# Editing an antibody against a bacterial DUF3791 protein

The target was a small bacterial protein sequence containing a DUF3791 domain. The site bound by the antibody Fv brought together the target's N-terminal segment, the helix after it, and a stretch of loops and helices nearer the C-terminus.

Target: MNANPILLQKKYARVIEAFAQKAGLTLDNALDYFYHSEVYRLVREGVSDMHCMSDAYLADELMEEYQNG

Starting Fv: VH: QVQLQQSGPELVRPGASVKISCKASGYDLTDDAVNWVKQRPGQGLEWIGWINEGLGLIKYNEKFKGKATLTVDKSSSTAFMQLSSLTSEDSAVYFCATYKTASLAYWGQGTTVTVSS VL: DIVMTQAAFSNPVTLGTSASISCRSSKSFSSSLSDRFFYWYLQRPGQSPQLLIYRASERASGVPDRFSGSGSGTDFALRISRVEAEDVGVYYCGQGLISPYTFGTGTKLELK

Computed backbone of the complex, before any changes:
Amino acid sequence: MNANPILLQKKYARVIEAFAQKAGLTLDNALDYFYHSEVYRLVREGVSDMHCMSDAYLADELMEEYQNG
Amino acid sequence: QVQLQQSGPELVRPGASVKISCKASGYDLTDDAVNWVKQRPGQGLEWIGWINEGLGLIKYNEKFKGKATLTVDKSSSTAFMQLSSLTSEDSAVYFCATYKTASLAYWGQGTTVTVSS
Amino acid sequence: DIVMTQAAFSNPVTLGTSASISCRSSKSFSSSLSDRFFYWYLQRPGQSPQLLIYRASERASGVPDRFSGSGSGTDFALRISRVEAEDVGVYYCGQGLISPYTFGTGTKLELK
Repeated sequence: MNANPILLQKKYARVIEAFAQKAGLTLDNALDYFYHSEVYRLVREGVSDMHCMSDAYLADELMEEYQNG
Repeated sequence: QVQLQQSGPELVRPGASVKISCKASGYDLTDDAVNWVKQRPGQGLEWIGWINEGLGLIKYNEKFKGKATLTVDKSSSTAFMQLSSLTSEDSAVYFCATYKTASLAYWGQGTTVTVSS
Repeated sequence: DIVMTQAAFSNPVTLGTSASISCRSSKSFSSSLSDRFFYWYLQRPGQSPQLLIYRASERASGVPDRFSGSGSGTDFALRISRVEAEDVGVYYCGQGLISPYTFGTGTKLELK
């Protein structure tokens, strides 16, 4: 992954915050869920260039995983 | 409402370069990658590459490396594609497209490039 | 590269009847997450491509429920029930799973 690490950290923080609001979770619980999720694994591994998708898209994918998992 | 407005048709000579613009309104170009797609007459769709200005990333279809150069000007909300060393094979309609829900839901109207000798 | 193969023409259809358009991928979409990067587009004459289906089976916003997508692995289909005049055009499948992203060869839907 060639992205600036600081920009990626800021992106993940925004995604986690959006997910927390959607799911009604604390930020700590949303953070823990995100970093153990399939969504994060796919983003980390660069599958389908998911790391370049919008914050809103990633938060929605994470919410869908949360509701079905 | 999201709109992608592309620059007008281009008639150019072999060996020249052309720069096509794609202006976004109702959409933040730094949120997602902007994709570019080529369509030759009577042929299908061919992915050129994408640029994500917000992350500082560009990815090209290997076939178009050295042919296409992708940039974004954040201040004008405009994505650009420059095509270099034009030949008749570059005569096509070129689209910009970007994402809703990880799918290319928003498309520009297309820009026709005609390379004539 | 993943090659997406479609027949160049559908059988001509009568208004109000159903049509089916097939797409075969040269590589299997063998996990449920892989299906997420399979798409269908319609390009009407003189227009840009319009997204119809994403995630192999999900209708895009504003797309009528007479369009449905199905399939997995290497074989995917788009079904159009009660074909209307506005459905005329070229239908492309597309994949965003493996770079370079590729589109199908296109299937032209024609009315009798």

Every structure here was predicted by computer, and every effect was calculated from the modelled interface rather than measured. Antibody residues are labelled heavy or light and numbered sequentially along each chain; all other residues are the target's. Each mutant was built on, and compared with, the best design so far, called the incumbent.

## Heavy N52H

In CDR-H2, heavy N52 rested against target C52 and hydrogen-bonded to its backbone. Histidine was predicted to leave binding about the same, and the starting design stayed. The mutant's pose was too uncertain to show whether the ring took over those contacts.

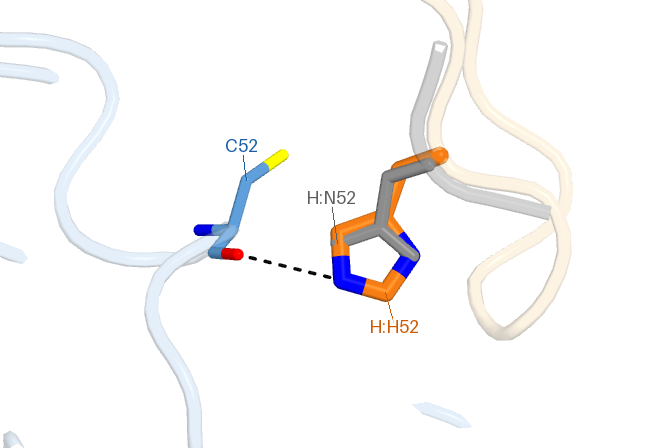
Heavy N52H beside target C52, with the old side chain in gray, the new one in orange and the target in blue. Only one of the repeated predictions is pictured each time, with dashes for its possible hydrogen bonds; the text counts only contacts that most of the models share.

## Heavy W50N and light Y101H

Both original aromatics touched target D49 and hydrogen-bonded to it. Heavy W50 also lay against C52, while light Y101 bonded to the backbone of S48. Replacing both was expected to reduce affinity, so neither edit was kept. No reliable pose emerged, but the smaller side chains may have fallen short of D49.

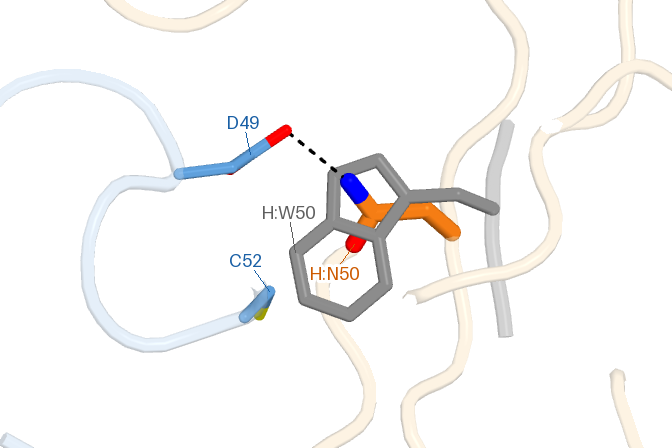
Heavy W50N with target D49 and C52.

## Heavy L55V

Heavy L55 nestled against L7, L8 and K11 on the target's first helix. Valine was predicted to diminish binding, and leucine stayed. The new contacts were uncertain, though valine, being shorter and branched closer to the backbone, plausibly reached less of this largely nonpolar patch.

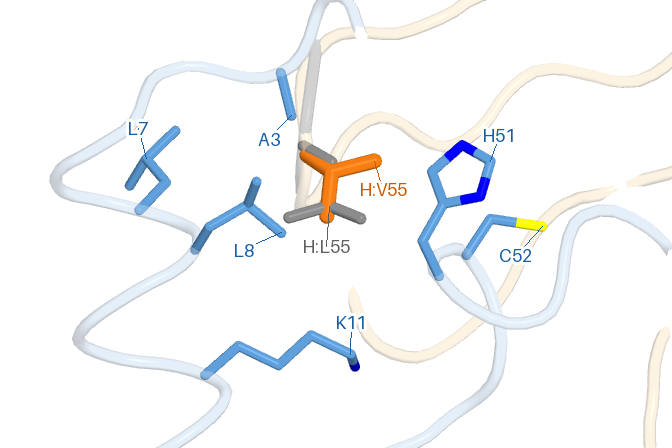
Heavy L55V, laid onto the earlier pose, among target A3, L7, L8, K11, H51 and C52.

## Light G96Q

Light G96, in CDR-L3, used its backbone to hydrogen-bond with target S48. Adding a glutamine side chain was expected to reduce affinity, and the edit was dropped. The complex could not be modelled with confidence, so crowding by the long side chain was only a possible cause.

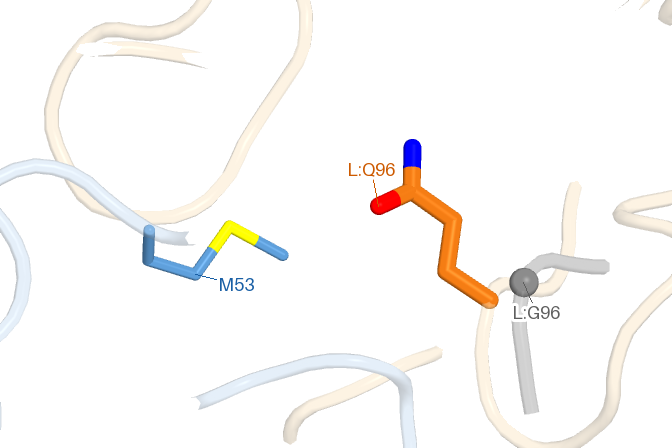
Light G96Q near target M53.

## Heavy A33V and light D35K

Heavy A33, in CDR-H1, touched target C52, whereas light D35, in CDR-L1, had no consistent partner. Together the edits were predicted to boost binding, and this mutant became the incumbent.

Heavy V33 only grazed C52 and M53, and light K35 found no steady contact. Elsewhere, heavy D31 gained a salt bridge to K11 while approaching the like-charged target D55. Heavy D32 lost its hydrogen bond to the S54 backbone, and heavy Y99 left M53. The new bridge may have helped, as might a more positive charge facing an acidic target, but neither edit could be credited alone.

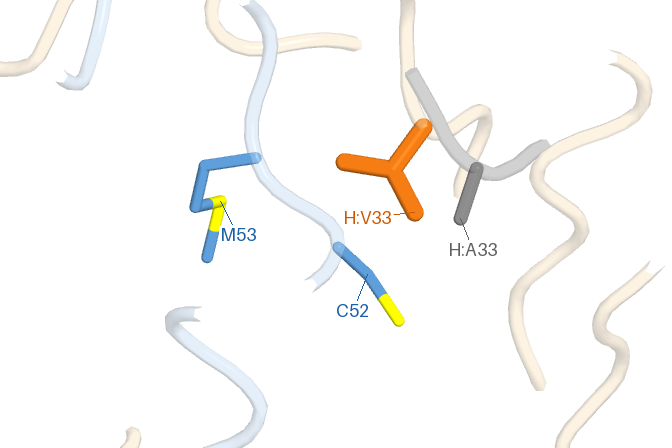
Heavy A33V beside target C52 and M53.

## Heavy T101L and light G96L

Heavy T101, in CDR-H3, sat against target A56 and D60, and light G96 still held its backbone bond to S48. The two leucines were predicted to diminish binding sharply and were discarded. There was no trustworthy pose to inspect. A greasy group beside the charged D60, extra bulk near S48, or both could have been responsible.

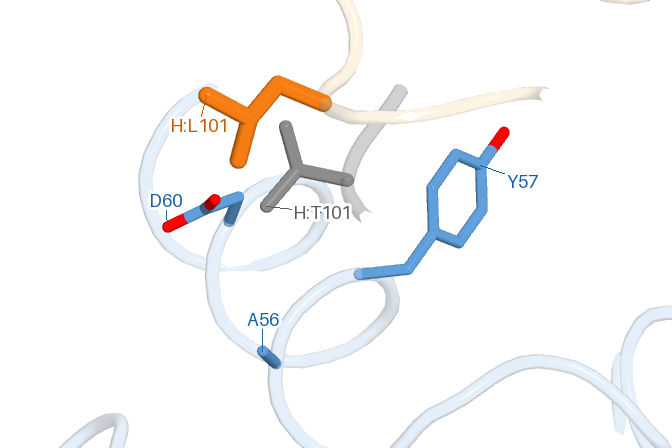
Heavy T101L with target A56, Y57 and D60.

## Light F37Y and L97N

Light F37, in CDR-L1, laid its ring against target S48 and M50, and the backbone of light L97 hydrogen-bonded to S48. This pair was expected to reduce affinity, so the incumbent stood. The mutant's placement was unclear. One possibility was that tyrosine's hydroxyl was buried without a partner, although the asparagine could also have contributed.

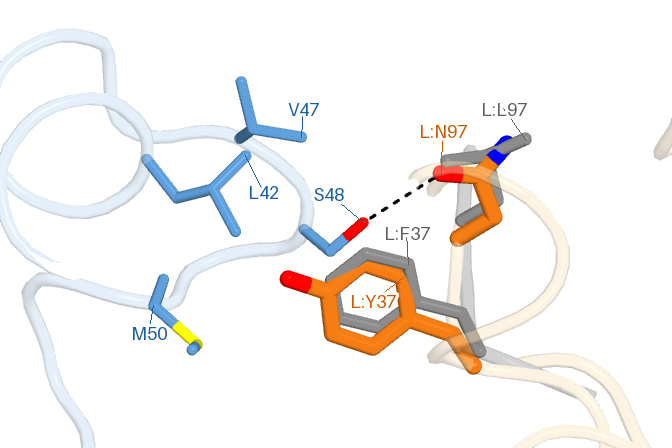
Light F37Y and L97N near target L42, V47, S48 and M50.

## Heavy D32Q

By now heavy D32 only brushed target S54. Glutamine there was predicted to diminish binding and was not retained.

It brushed S54 too, but the surroundings shifted. Heavy V33 and heavy Y99 settled against M53, and light R55 gained a salt bridge to D60. Meanwhile heavy L57 lost A3, light R36 lost L42, and heavy K100 lost a backbone hydrogen bond to S54. This mixed exchange did not clearly explain the result.

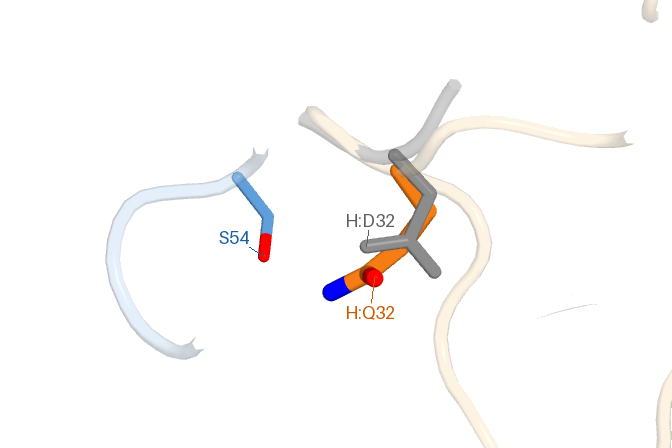
Heavy D32Q beside target S54.

## Heavy L57D

Heavy L57, in CDR-H2, leaned on target A3 and C52. Aspartate was expected to enhance affinity greatly, and it was carried forward.

Heavy D57 fitted against N2 and A3, hydrogen-bonding to their backbone and to H51. Nearby, heavy L55 gained contact with L8 and H51 and a backbone-to-backbone bond with N4. A carboxylate can accept hydrogen bonds from exposed backbone NH groups, which leucine's side chain cannot do. It probably anchored the target's N-terminal segment and helped seat the neighbouring leucine.

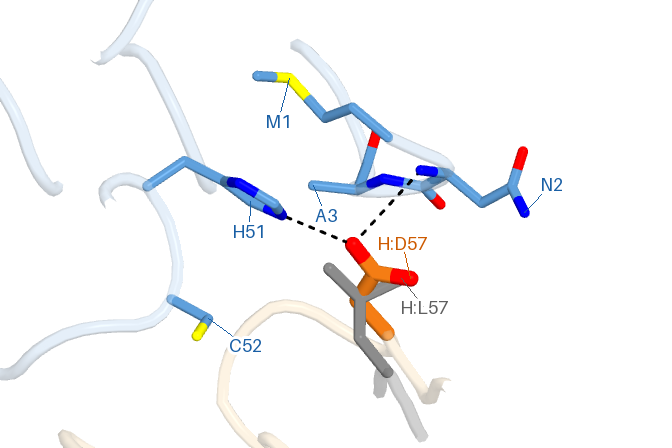
Heavy L57D among target M1, N2, A3, H51 and C52.

## Heavy N52Y and G56D, with light L97Y

Heavy N52 bonded to the backbone of target C52, heavy G56 skimmed N2, and light L97 made its backbone bond to S48. The combination was predicted to boost binding, and all three edits entered the incumbent.

Heavy Y52 lay against C52 and hydrogen-bonded to K11, while heavy D56 made only glancing contact with N2, N4 and L7. Light Y97 kept the S48 bond, light G96 lost its own, and light F37 gained M53. Tyrosine's broad ring and far-reaching hydroxyl offered a plausible explanation at heavy position 52, but that edit was never tested alone.

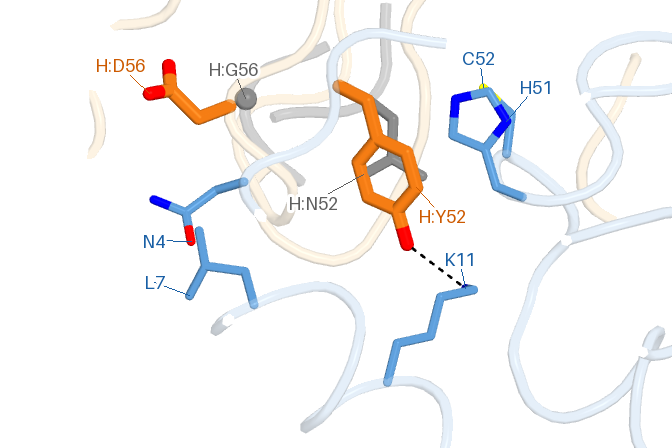
Heavy N52Y and G56D with target N4, L7, K11, H51 and C52.

## Heavy V33A and K100L, with light Y97L

Heavy V33 touched target C52, heavy K100 in CDR-H3 had no stable contact, and light Y97 bonded through its backbone to S48. Affinity was expected to stay about level, so the incumbent remained.

Heavy A33 kept its contact with C52 and added a backbone bond to it, the heavy L100 backbone bonded to S54, and light L97 preserved the S48 bond. Packing increased at S54, H51 and D49, while light F37 lost M53. The changes may have balanced out, and neither reverted side chain appeared essential.

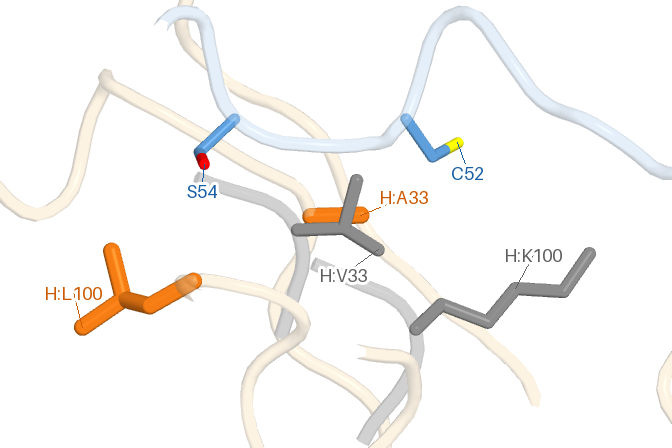
Heavy K100L and V33A near target C52 and S54, with the old binder laid onto the new pose.

## Heavy K100L

Here heavy K100, still without a steady partner, was replaced on its own. Predicted binding was essentially unchanged, and lysine stayed. Heavy L100 again hydrogen-bonded to target S54 through its backbone, suggesting that neither side chain contributed much directly.

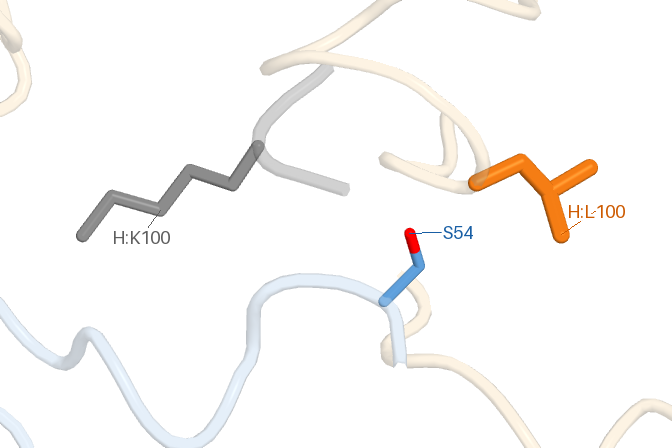
Heavy K100L beside target S54, with the old binder laid onto the new pose.

## Heavy L55A and A102G

Heavy L55 was now surrounded by target A3, L7, L8, K11 and H51, with its backbone bonded to N4. Heavy A102 had no lasting contact. Trimming both was expected to reduce affinity, and the mutant was set aside.

Heavy A55 kept the N4 bond but lost the packing, and heavy D57 lost its bond to A3. Heavy G102 merely grazed M53 and Y57. The vacated leucine site was the likelier cause, consistent with the earlier valine result.

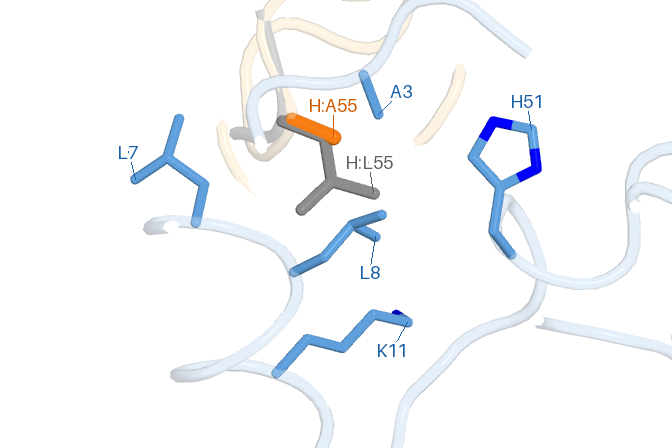
Heavy L55A among target A3, L7, L8, K11 and H51.

## Light S34G and F37H

Light S34 made no regular contact, while light F37 covered target S48, M50 and M53. These edits were predicted to diminish binding and went no further. Light G34 remained disengaged, and light H37 held S48 and M50 but lost M53, although light Y101 gained packing against D49. A smaller, more polar ring probably suited the methionines less well, but glycine might also have loosened the loop.

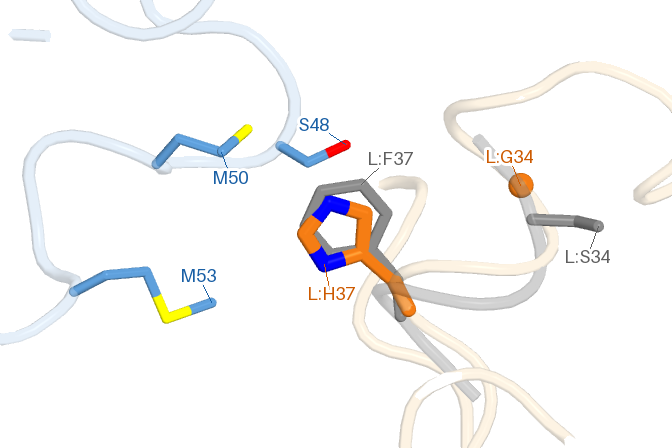
Light F37H and S34G with target S48, M50 and M53.

## Heavy D32Q and L55A, with light S31D

Neither heavy D32 nor light S31 consistently touched the target, whereas heavy L55 filled its niche among A3, L7, L8, K11 and H51. The trio was expected to reduce affinity severely, leaving the incumbent in place. No dependable pose was available. Both heavy edits had already appeared in mutants with weaker predicted binding, so their costs may have added up; the light edit's share was unknown.

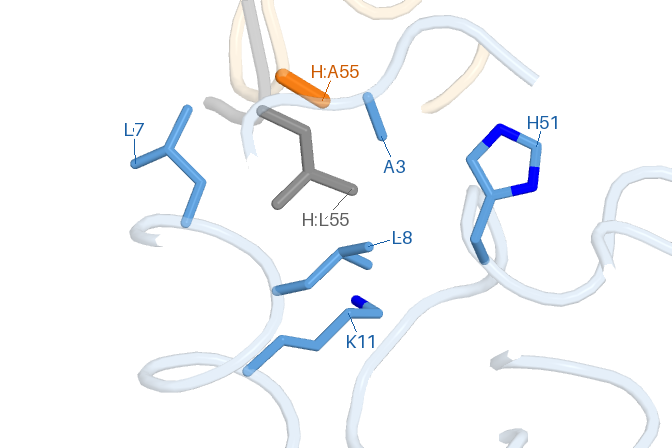
Heavy L55A shown with target A3, L7, L8, K11 and H51.

## Heavy V33A, with light F29L and G96N

Heavy V33 rested on target C52, light F29 had no steady contact, and light G96 only just reached S48. Little change in binding was predicted, and the edits were not adopted.

Heavy A33 again touched C52 and bonded to its backbone, light L29 stayed uninvolved, and light N96 restored the backbone bond to S48. Other residues added packing at M53, H51 and V47, without evident benefit. In this setting, light position 96 apparently had room for a compact polar side chain.

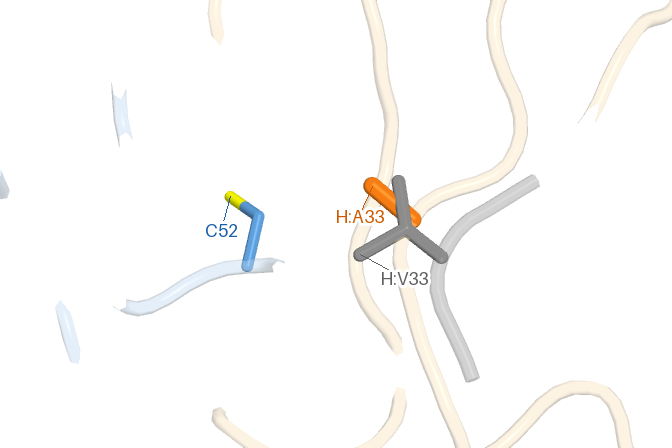
Heavy V33A beside target C52.

## The final design

The overall best carried heavy A33V, N52Y, G56D and L57D, with light D35K and L97Y. Together these were predicted to boost binding greatly over the starting Fv, and the interface was modelled with confidence.

Final Fv: VH: QVQLQQSGPELVRPGASVKISCKASGYDLTDDVVNWVKQRPGQGLEWIGWIYEGLDDIKYNEKFKGKATLTVDKSSSTAFMQLSSLTSEDSAVYFCATYKTASLAYWGQGTTVTVSS VL: DIVMTQAAFSNPVTLGTSASISCRSSKSFSSSLSKRFFYWYLQRPGQSPQLLIYRASERASGVPDRFSGSGSGTDFALRISRVEAEDVGVYYCGQGYISPYTFGTGTKLELK

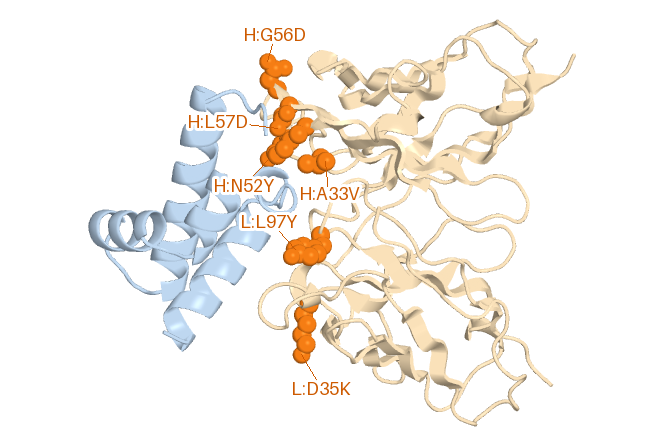
The whole final complex, with the target in pale blue, the binder in pale orange and side chains that differ from the start as orange spheres.

## What this target wanted from a binder

The clearest predicted preferences lay in CDR-H2: aspartate at heavy 57 to hydrogen-bond with target H51 and the N-terminal backbone, and leucine at heavy 55 to fill the patch around L7, L8 and K11. Tyrosine at heavy 52 spanned C52 and K11, though its support came from a combined edit. At heavy 33, either alanine or valine fitted against C52. Target D49 was held by hydrogen bonds from heavy W50 and light Y101 and a salt bridge from heavy K59.

On the light chain, the predictions favored phenylalanine at 37 against target M50 and M53. Light 97 bound S48 through its backbone with either leucine or tyrosine. Light L33 covered L42, while light R36 paired with E61 and light R55 with E61 and E64, although those three positions were never edited.

The predictions argued against shortening heavy L55 and against glutamine at heavy 32 or light 96. With less certainty, because the edits came in groups, they also disfavored shrinking the aromatics around D49, making light F37 more polar, and placing leucines at heavy 101 and light 96.